The surface this nanobody covers on its target, a bacterial virulence protein, is made of two helical stretches and the loops beside them. It mixes hydrophobic side chains with polar groups that offer hydrogen bonds.

Target sequence: MSLFIDHVVITVTDINKSIHFYSNILGMELQEFLSTTDNEKRKSLKFGTQKINLHEASKPFKPHAHNPLPGTMDICFLSEINVNDWIKIFDKFDIKIEDGPVIKTGANGTIKSIYVRDPDKNLIEISNQNY

Starting nanobody (VHH): QVQLVESGGGVVQPGRSLRLSCAASGFTISYAYMGWYRQAPGKQRELVASIEGADGNTNYADSVKGRFTISRDNSKNTMYLQMNSLKPEDTAVYYCATPKVDLKLGKLQEHWGQGTQVTVSS

All structures and binding effects here are computed estimates that only experiments could confirm. Residues are numbered sequentially along each chain, not by an antibody scheme.

At the start, the binder's CDR3 loop sets Val101 among target Ile25, Leu26, Gly27, Trp86 and Ile89, with a backbone hydrogen bond to target Asn24. In CDR1, Tyr31 lies against target Asn16, Ile19 and Leu30.

Trial 1 makes G106P in CDR3, and predicted affinity is lower. Binder Gly106 only grazes target Ile81. Proline may restrict the loop's shape, but the variant has no reliable binding pose to confirm this.

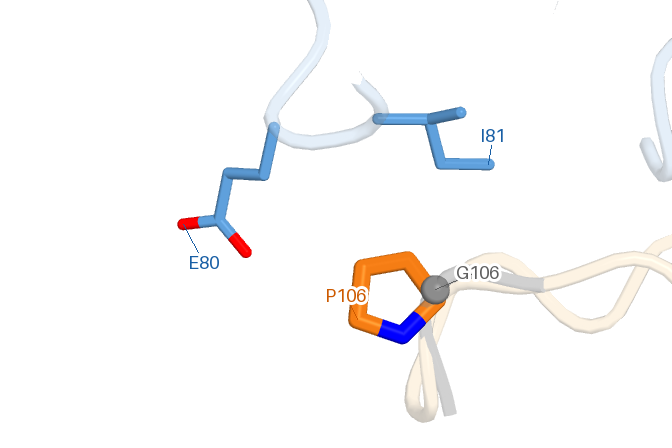
G106P beside target Glu80 and Ile81, with the old side chain gray, the new one orange and target residues blue. Throughout, dashed lines are the polar contacts of just the one model drawn; the text goes by what most predictions agree on, which may be fewer bonds.

In trial 2, L103Q is computed to be unfavorable. Leu103 of CDR3 rests on target Gly27, whereas the variant cannot be placed with confidence. A polar amide may cover this spot less well than leucine.

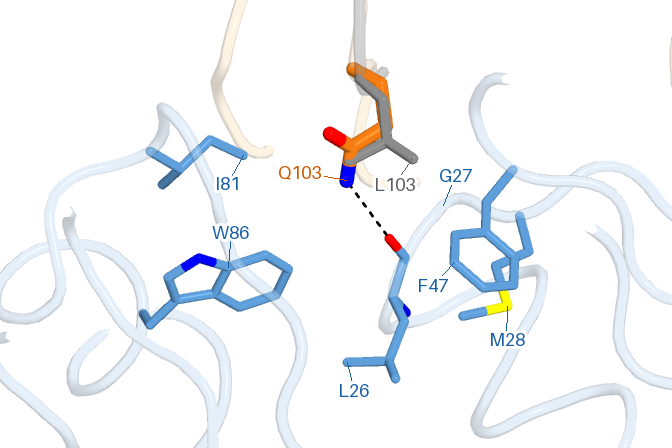
L103Q near target Leu26, Gly27, Met28 and Trp86.

V101L, in trial 3, gives a poorer predicted binder. Binder Val101 is closely surrounded by target residues, so the longer leucine may fit badly, although its own contacts are uncertain.

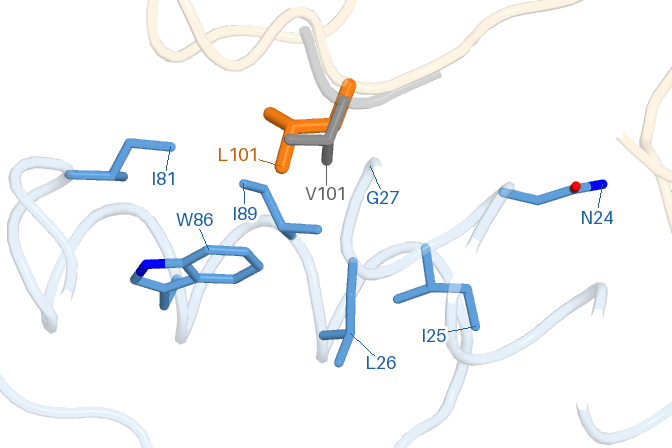
V101L among target Asn24, Ile25, Trp86 and Ile89.

With G106Y in trial 4, the modelled interface deteriorates. A large ring replaces the glycine near target Ile81, and no dependable pose emerges to explain the loss.

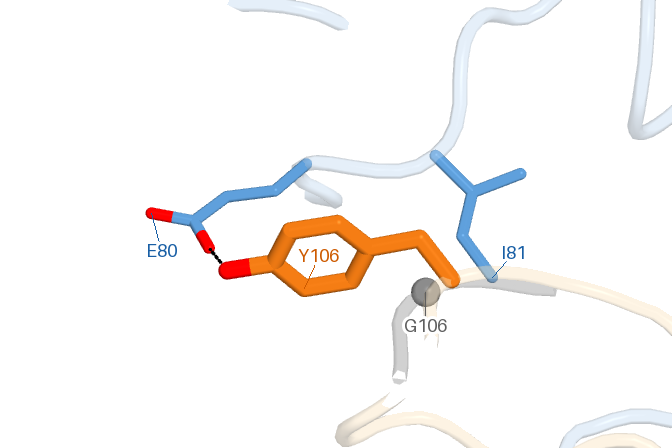
G106Y beside target Glu80 and Ile81.

Trial 5 pairs L103S with K107L and is disfavored by the calculation. Serine removes most of the side chain that covers target Gly27, while leucine replaces a CDR3 lysine that just brushes target Ile81. The pose is uncertain, and the two effects cannot be separated.

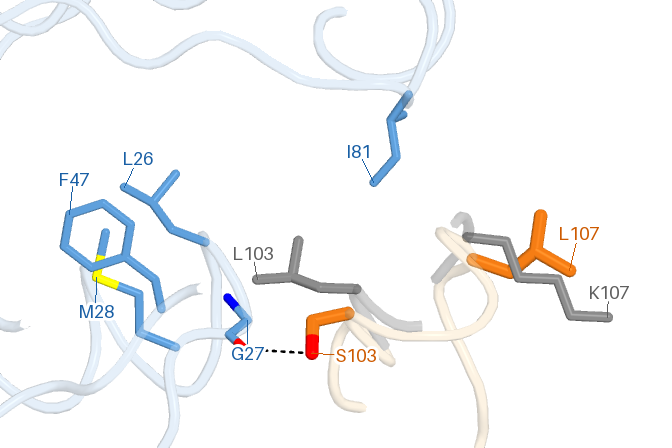
L103S and K107L near target Gly27, Phe47 and Ile81.

Trial 6 combines V101G and G106F, and predicted affinity is lower. Losing the valine's packing on target Trp86 and Ile89 is a plausible cost, but the added ring may also matter, and the new contacts are unresolved. The starting nanobody remains the best design so far.

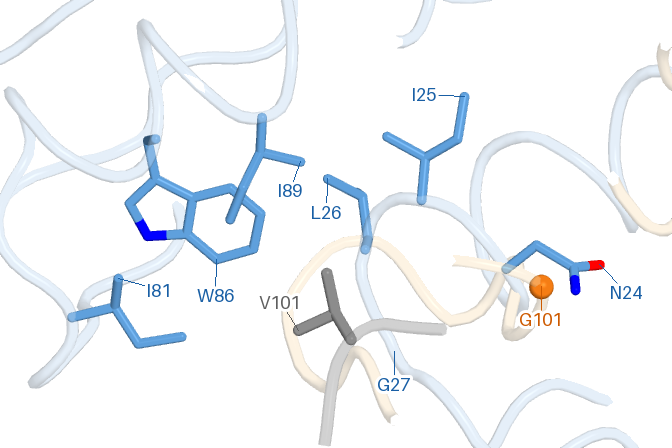
V101G near target Ile25, Trp86 and Ile89, with the variant laid onto the earlier design's pose.

In trial 7, the CDR2 mutation E52N is computed to be favorable. Neither residue holds a steady contact with the target, so contacts do not explain the gain. Removing a negative charge near target Asp94 is one possible reason. E52N is carried forward.

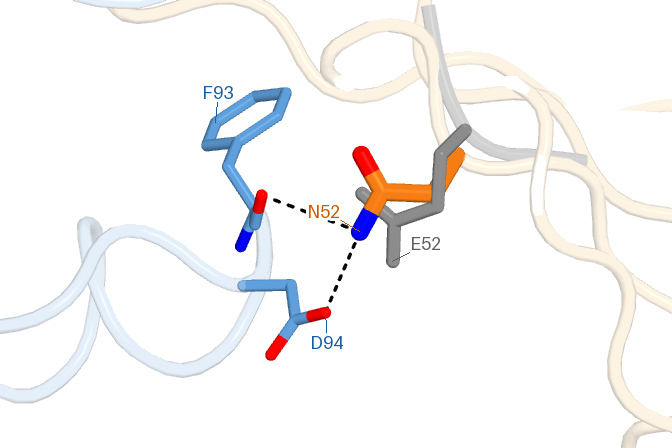
E52N near target Phe93 and Asp94, with the old binder laid onto the new pose.

Trial 8 adds P99M and L103Y, giving a far poorer predicted binder. Beforehand, CDR3's Pro99 lies against target Lys92 and Phe93, and its Leu103 against target Gly27. Enlarging both may crowd the loop, but no trustworthy pose shows how.

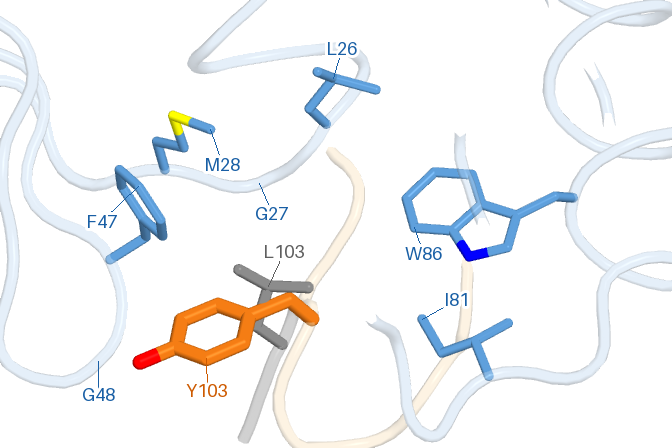
L103Y near target Gly27, Met28, Phe47 and Trp86.

V101T, in trial 9, is favored by the calculation. Threonine keeps the backbone bond to target Asn24 and the packing on Leu26, Gly27 and Trp86. It gives up packing on target Ile25 and Ile89 but hydrogen-bonds to the Ile25 backbone, and binder Leu103 now reaches target Trp86. Threonine has nearly the shape of valine, so it probably adds a polar partner without needing more room. The mutation is kept.

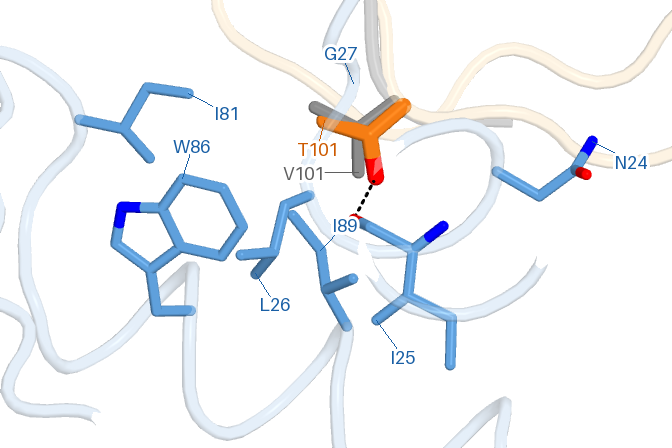
V101T among target Asn24, Ile25, Leu26, Gly27 and Trp86.

Trial 10 introduces A32Y and T101Y, and the modelled interface deteriorates sharply. Ala32 of CDR1 sits at the fringe of target His20 and Asn24, while binder Thr101 is closely fitted. Either tyrosine may be too bulky, though the variant's placement is unreliable.

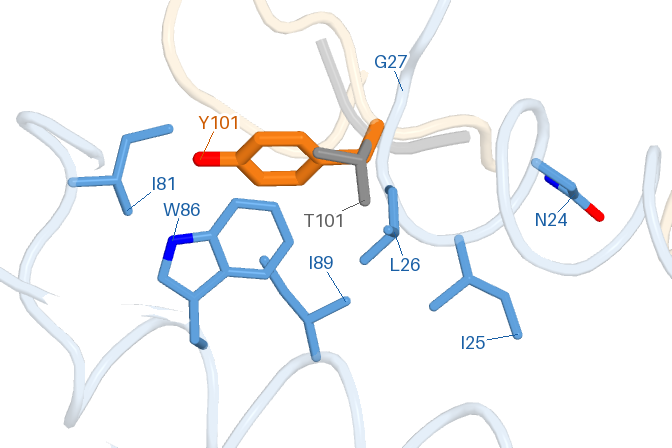
T101Y among target Asn24, Ile25, Trp86 and Ile89.

With K100T in trial 11, predicted affinity is lower. Lys100 of CDR3 hydrogen-bonds to both the side chain and the backbone of target Ser23. The shorter threonine loses these bonds and only skims target Asn24.

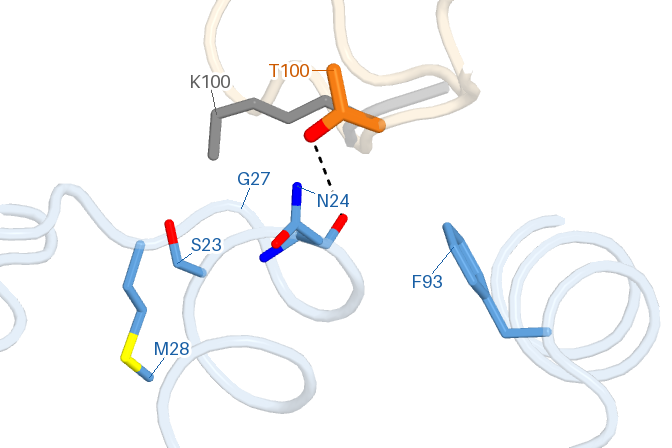
K100T near target Ser23 and Asn24.

Trial 12 tries K100N, which leaves predicted affinity about the same. Asparagine also loses the bonds to target Ser23, but it packs against target Asn24, and binder Tyr33 gains contact with target Phe93. These replacements may offset the loss in a way threonine does not. The best design so far retains Lys100.

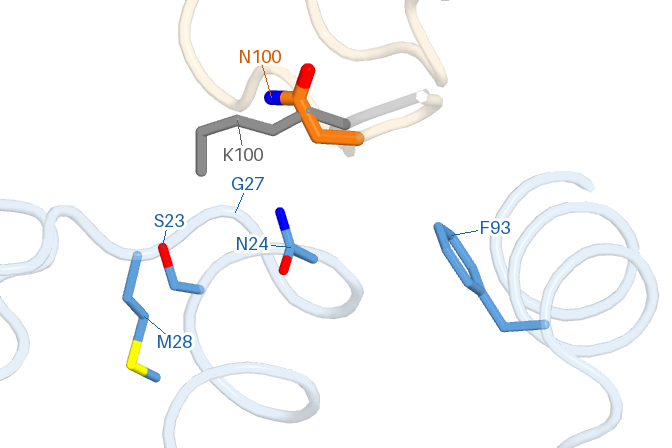
K100N near target Ser23, Asn24 and Phe93.

P99L, in trial 13, is computed to be neutral. Leucine keeps the contact with target Phe93, leaves Lys92 and bonds through its backbone to Asn24. Binder Tyr33 gains contacts with target Asn24 and Phe93, and binder Asn52 bonds to target His20. However, binder Glu110 loses its salt bridge to target Lys92, which may cancel the gains. The mutation is not kept.

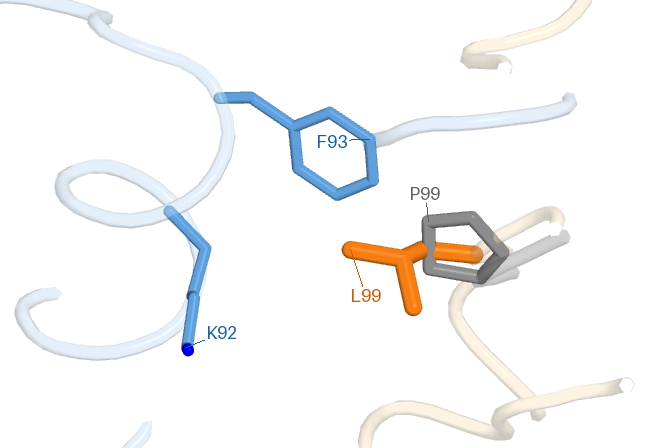
P99L beside target Lys92 and Phe93.

Trial 14 joins P99A with G106Q, and the modelled interface improves. Like leucine, binder Ala99 touches target Phe93 and makes a backbone bond to Asn24, perhaps because replacing proline frees a backbone NH. This time the salt bridge is not lost. Binder Gln106 hydrogen-bonds to target Glu80 and rests on Ile81. Binder Tyr33 gains a backbone bond to target Asn24 and packing on Lys92 and Phe93, while binder Ala54 leaves target His20. Both mutations are carried forward, and neither can be credited alone.

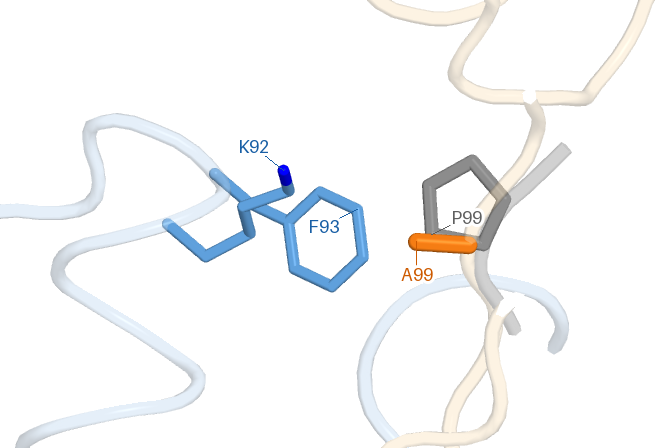
P99A beside target Lys92 and Phe93.

S30L makes a better predicted binder in trial 15. Ser30 of CDR1 has no lasting target contact, whereas leucine lies against target Asn16, probably extending the covered surface at its rim. The mutation joins the best design so far.

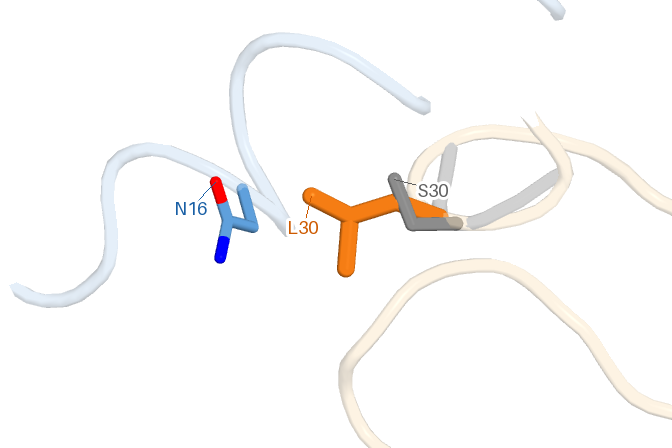
S30L beside target Asn16.

In trial 16, Y31M is disfavored by the calculation. Methionine keeps the contact with target Ile19 but loses the packing on target Asn16 and Leu30 and the hydrogen bond to Lys43. Its backbone bond moves from target His20 to Asn24. Nearby binder residues gain contacts with target His20 and Asn16, but binder Tyr33 lets go of target Asn24 and Lys92, and binder Asn59 of target Asp94. Tyrosine's ring and hydroxyl appear to anchor this region better than a flexible chain.

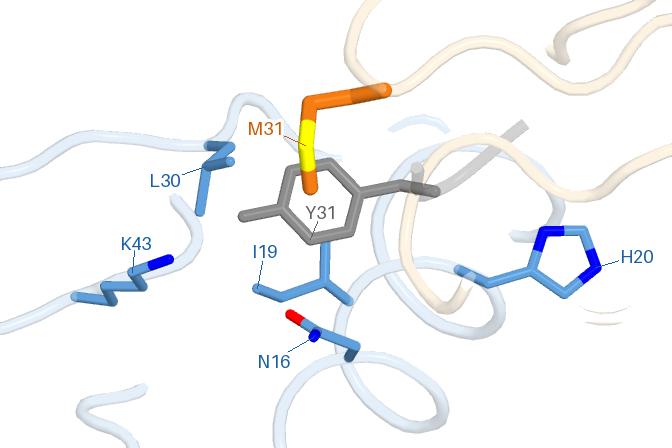
Y31M among target Asn16, Ile19, His20, Leu30 and Lys43.

Trial 17 makes T101F, and predicted affinity is lower. Phenylalanine keeps the backbone bond to target Asn24 and reaches Ile81 and Ile89, but loses the Ile25 hydrogen bond and the Leu26 contact. Binder Leu103 gains a backbone bond to target Gly27, while binder Tyr33 loses its bond to target Asn24. Hydrophobic bulk seems a poor substitute for threonine's compact fit.

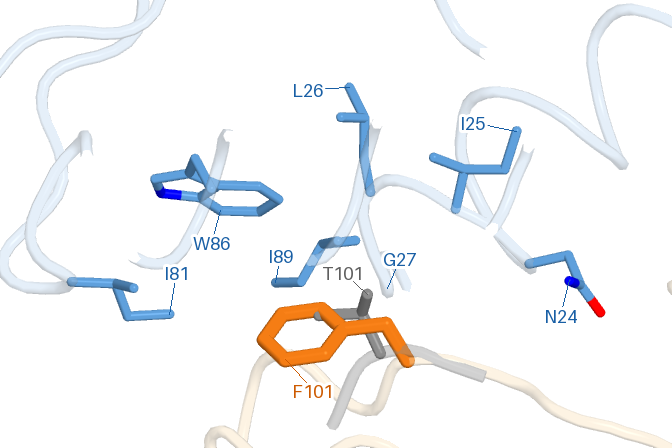
T101F among target Asn24, Ile25, Ile81, Trp86 and Ile89.

N52E and L103W, together in trial 18, are computed to be strongly unfavorable. Binder Asn52 only brushes the target, whereas the restored glutamate packs against and bonds to target His20. Binder Trp103 trades packing on target Gly27 and Trp86 for Phe47 and a backbone bond to Gly27. Among other shifts, the backbone bond of binder Tyr31 moves from target His20 to Asn24, and binder Tyr33 loses target Asn24 and Lys92. Undoing E52N probably contributes, but its share is unknown. New contacts can evidently come at the expense of existing ones.

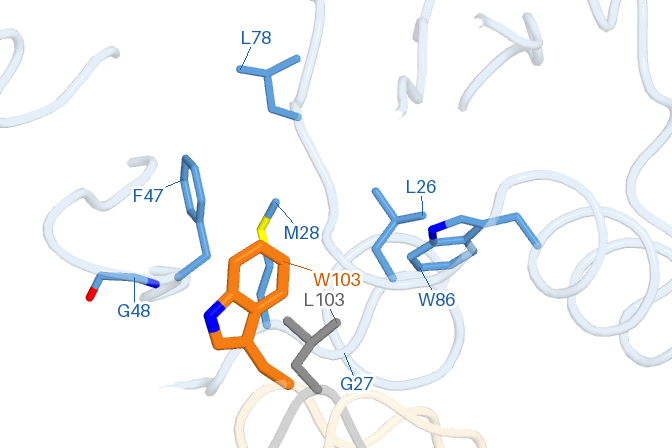
L103W near target Gly27, Phe47, Leu78 and Trp86.

The overall best design is the one from trial 15. It carries S30L, E52N, P99A, V101T and G106Q, has a confidently modelled interface, and is a far better predicted binder than the start.

Final sequence: QVQLVESGGGVVQPGRSLRLSCAASGFTILYAYMGWYRQAPGKQRELVASINGADGNTNYADSVKGRFTISRDNSKNTMYLQMNSLKPEDTAVYYCATAKTDLKLQKLQEHWGQGTQVTVSS

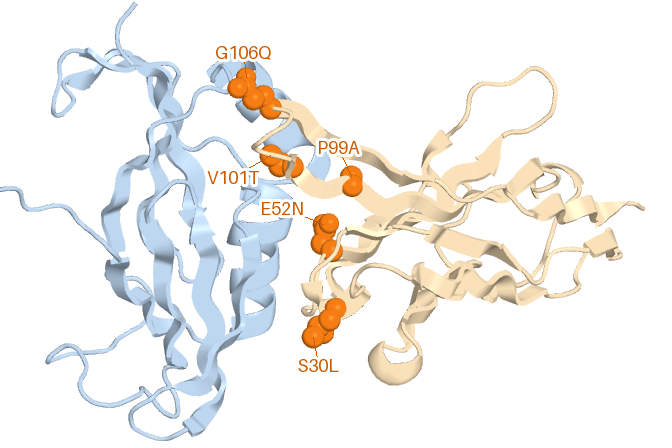
The whole final complex, with the target pale blue, the binder pale orange and side chains that differ from the start as orange spheres.

On this target, the predictions favor a binder that meets target Asn24 with backbone hydrogen bonds, here from binder Tyr33, Ala99 and Thr101. Binder position 101 does best with a small branched side chain, particularly threonine, which also bonds to the backbone of target Ile25. Leucine suits binder position 103, over target Gly27 and Trp86, and tyrosine suits binder position 31, between target Ile19 and Lys43. Binder position 100 accepts lysine or asparagine. Binder Tyr33 and Leu108 cover target Lys92 and Phe93, and binder Glu110 pairs with that lysine's charge.

Elsewhere on the binder, the calculations prefer leucine at 30, asparagine over glutamate at 52, and alanine at 99 together with glutamine at 106. They argue against leucine or phenylalanine at 101, glutamine at 103, threonine at 100, methionine at 31, and proline or tyrosine at 106. Aromatic residues at 103 also look risky, although they appear only alongside a second mutation.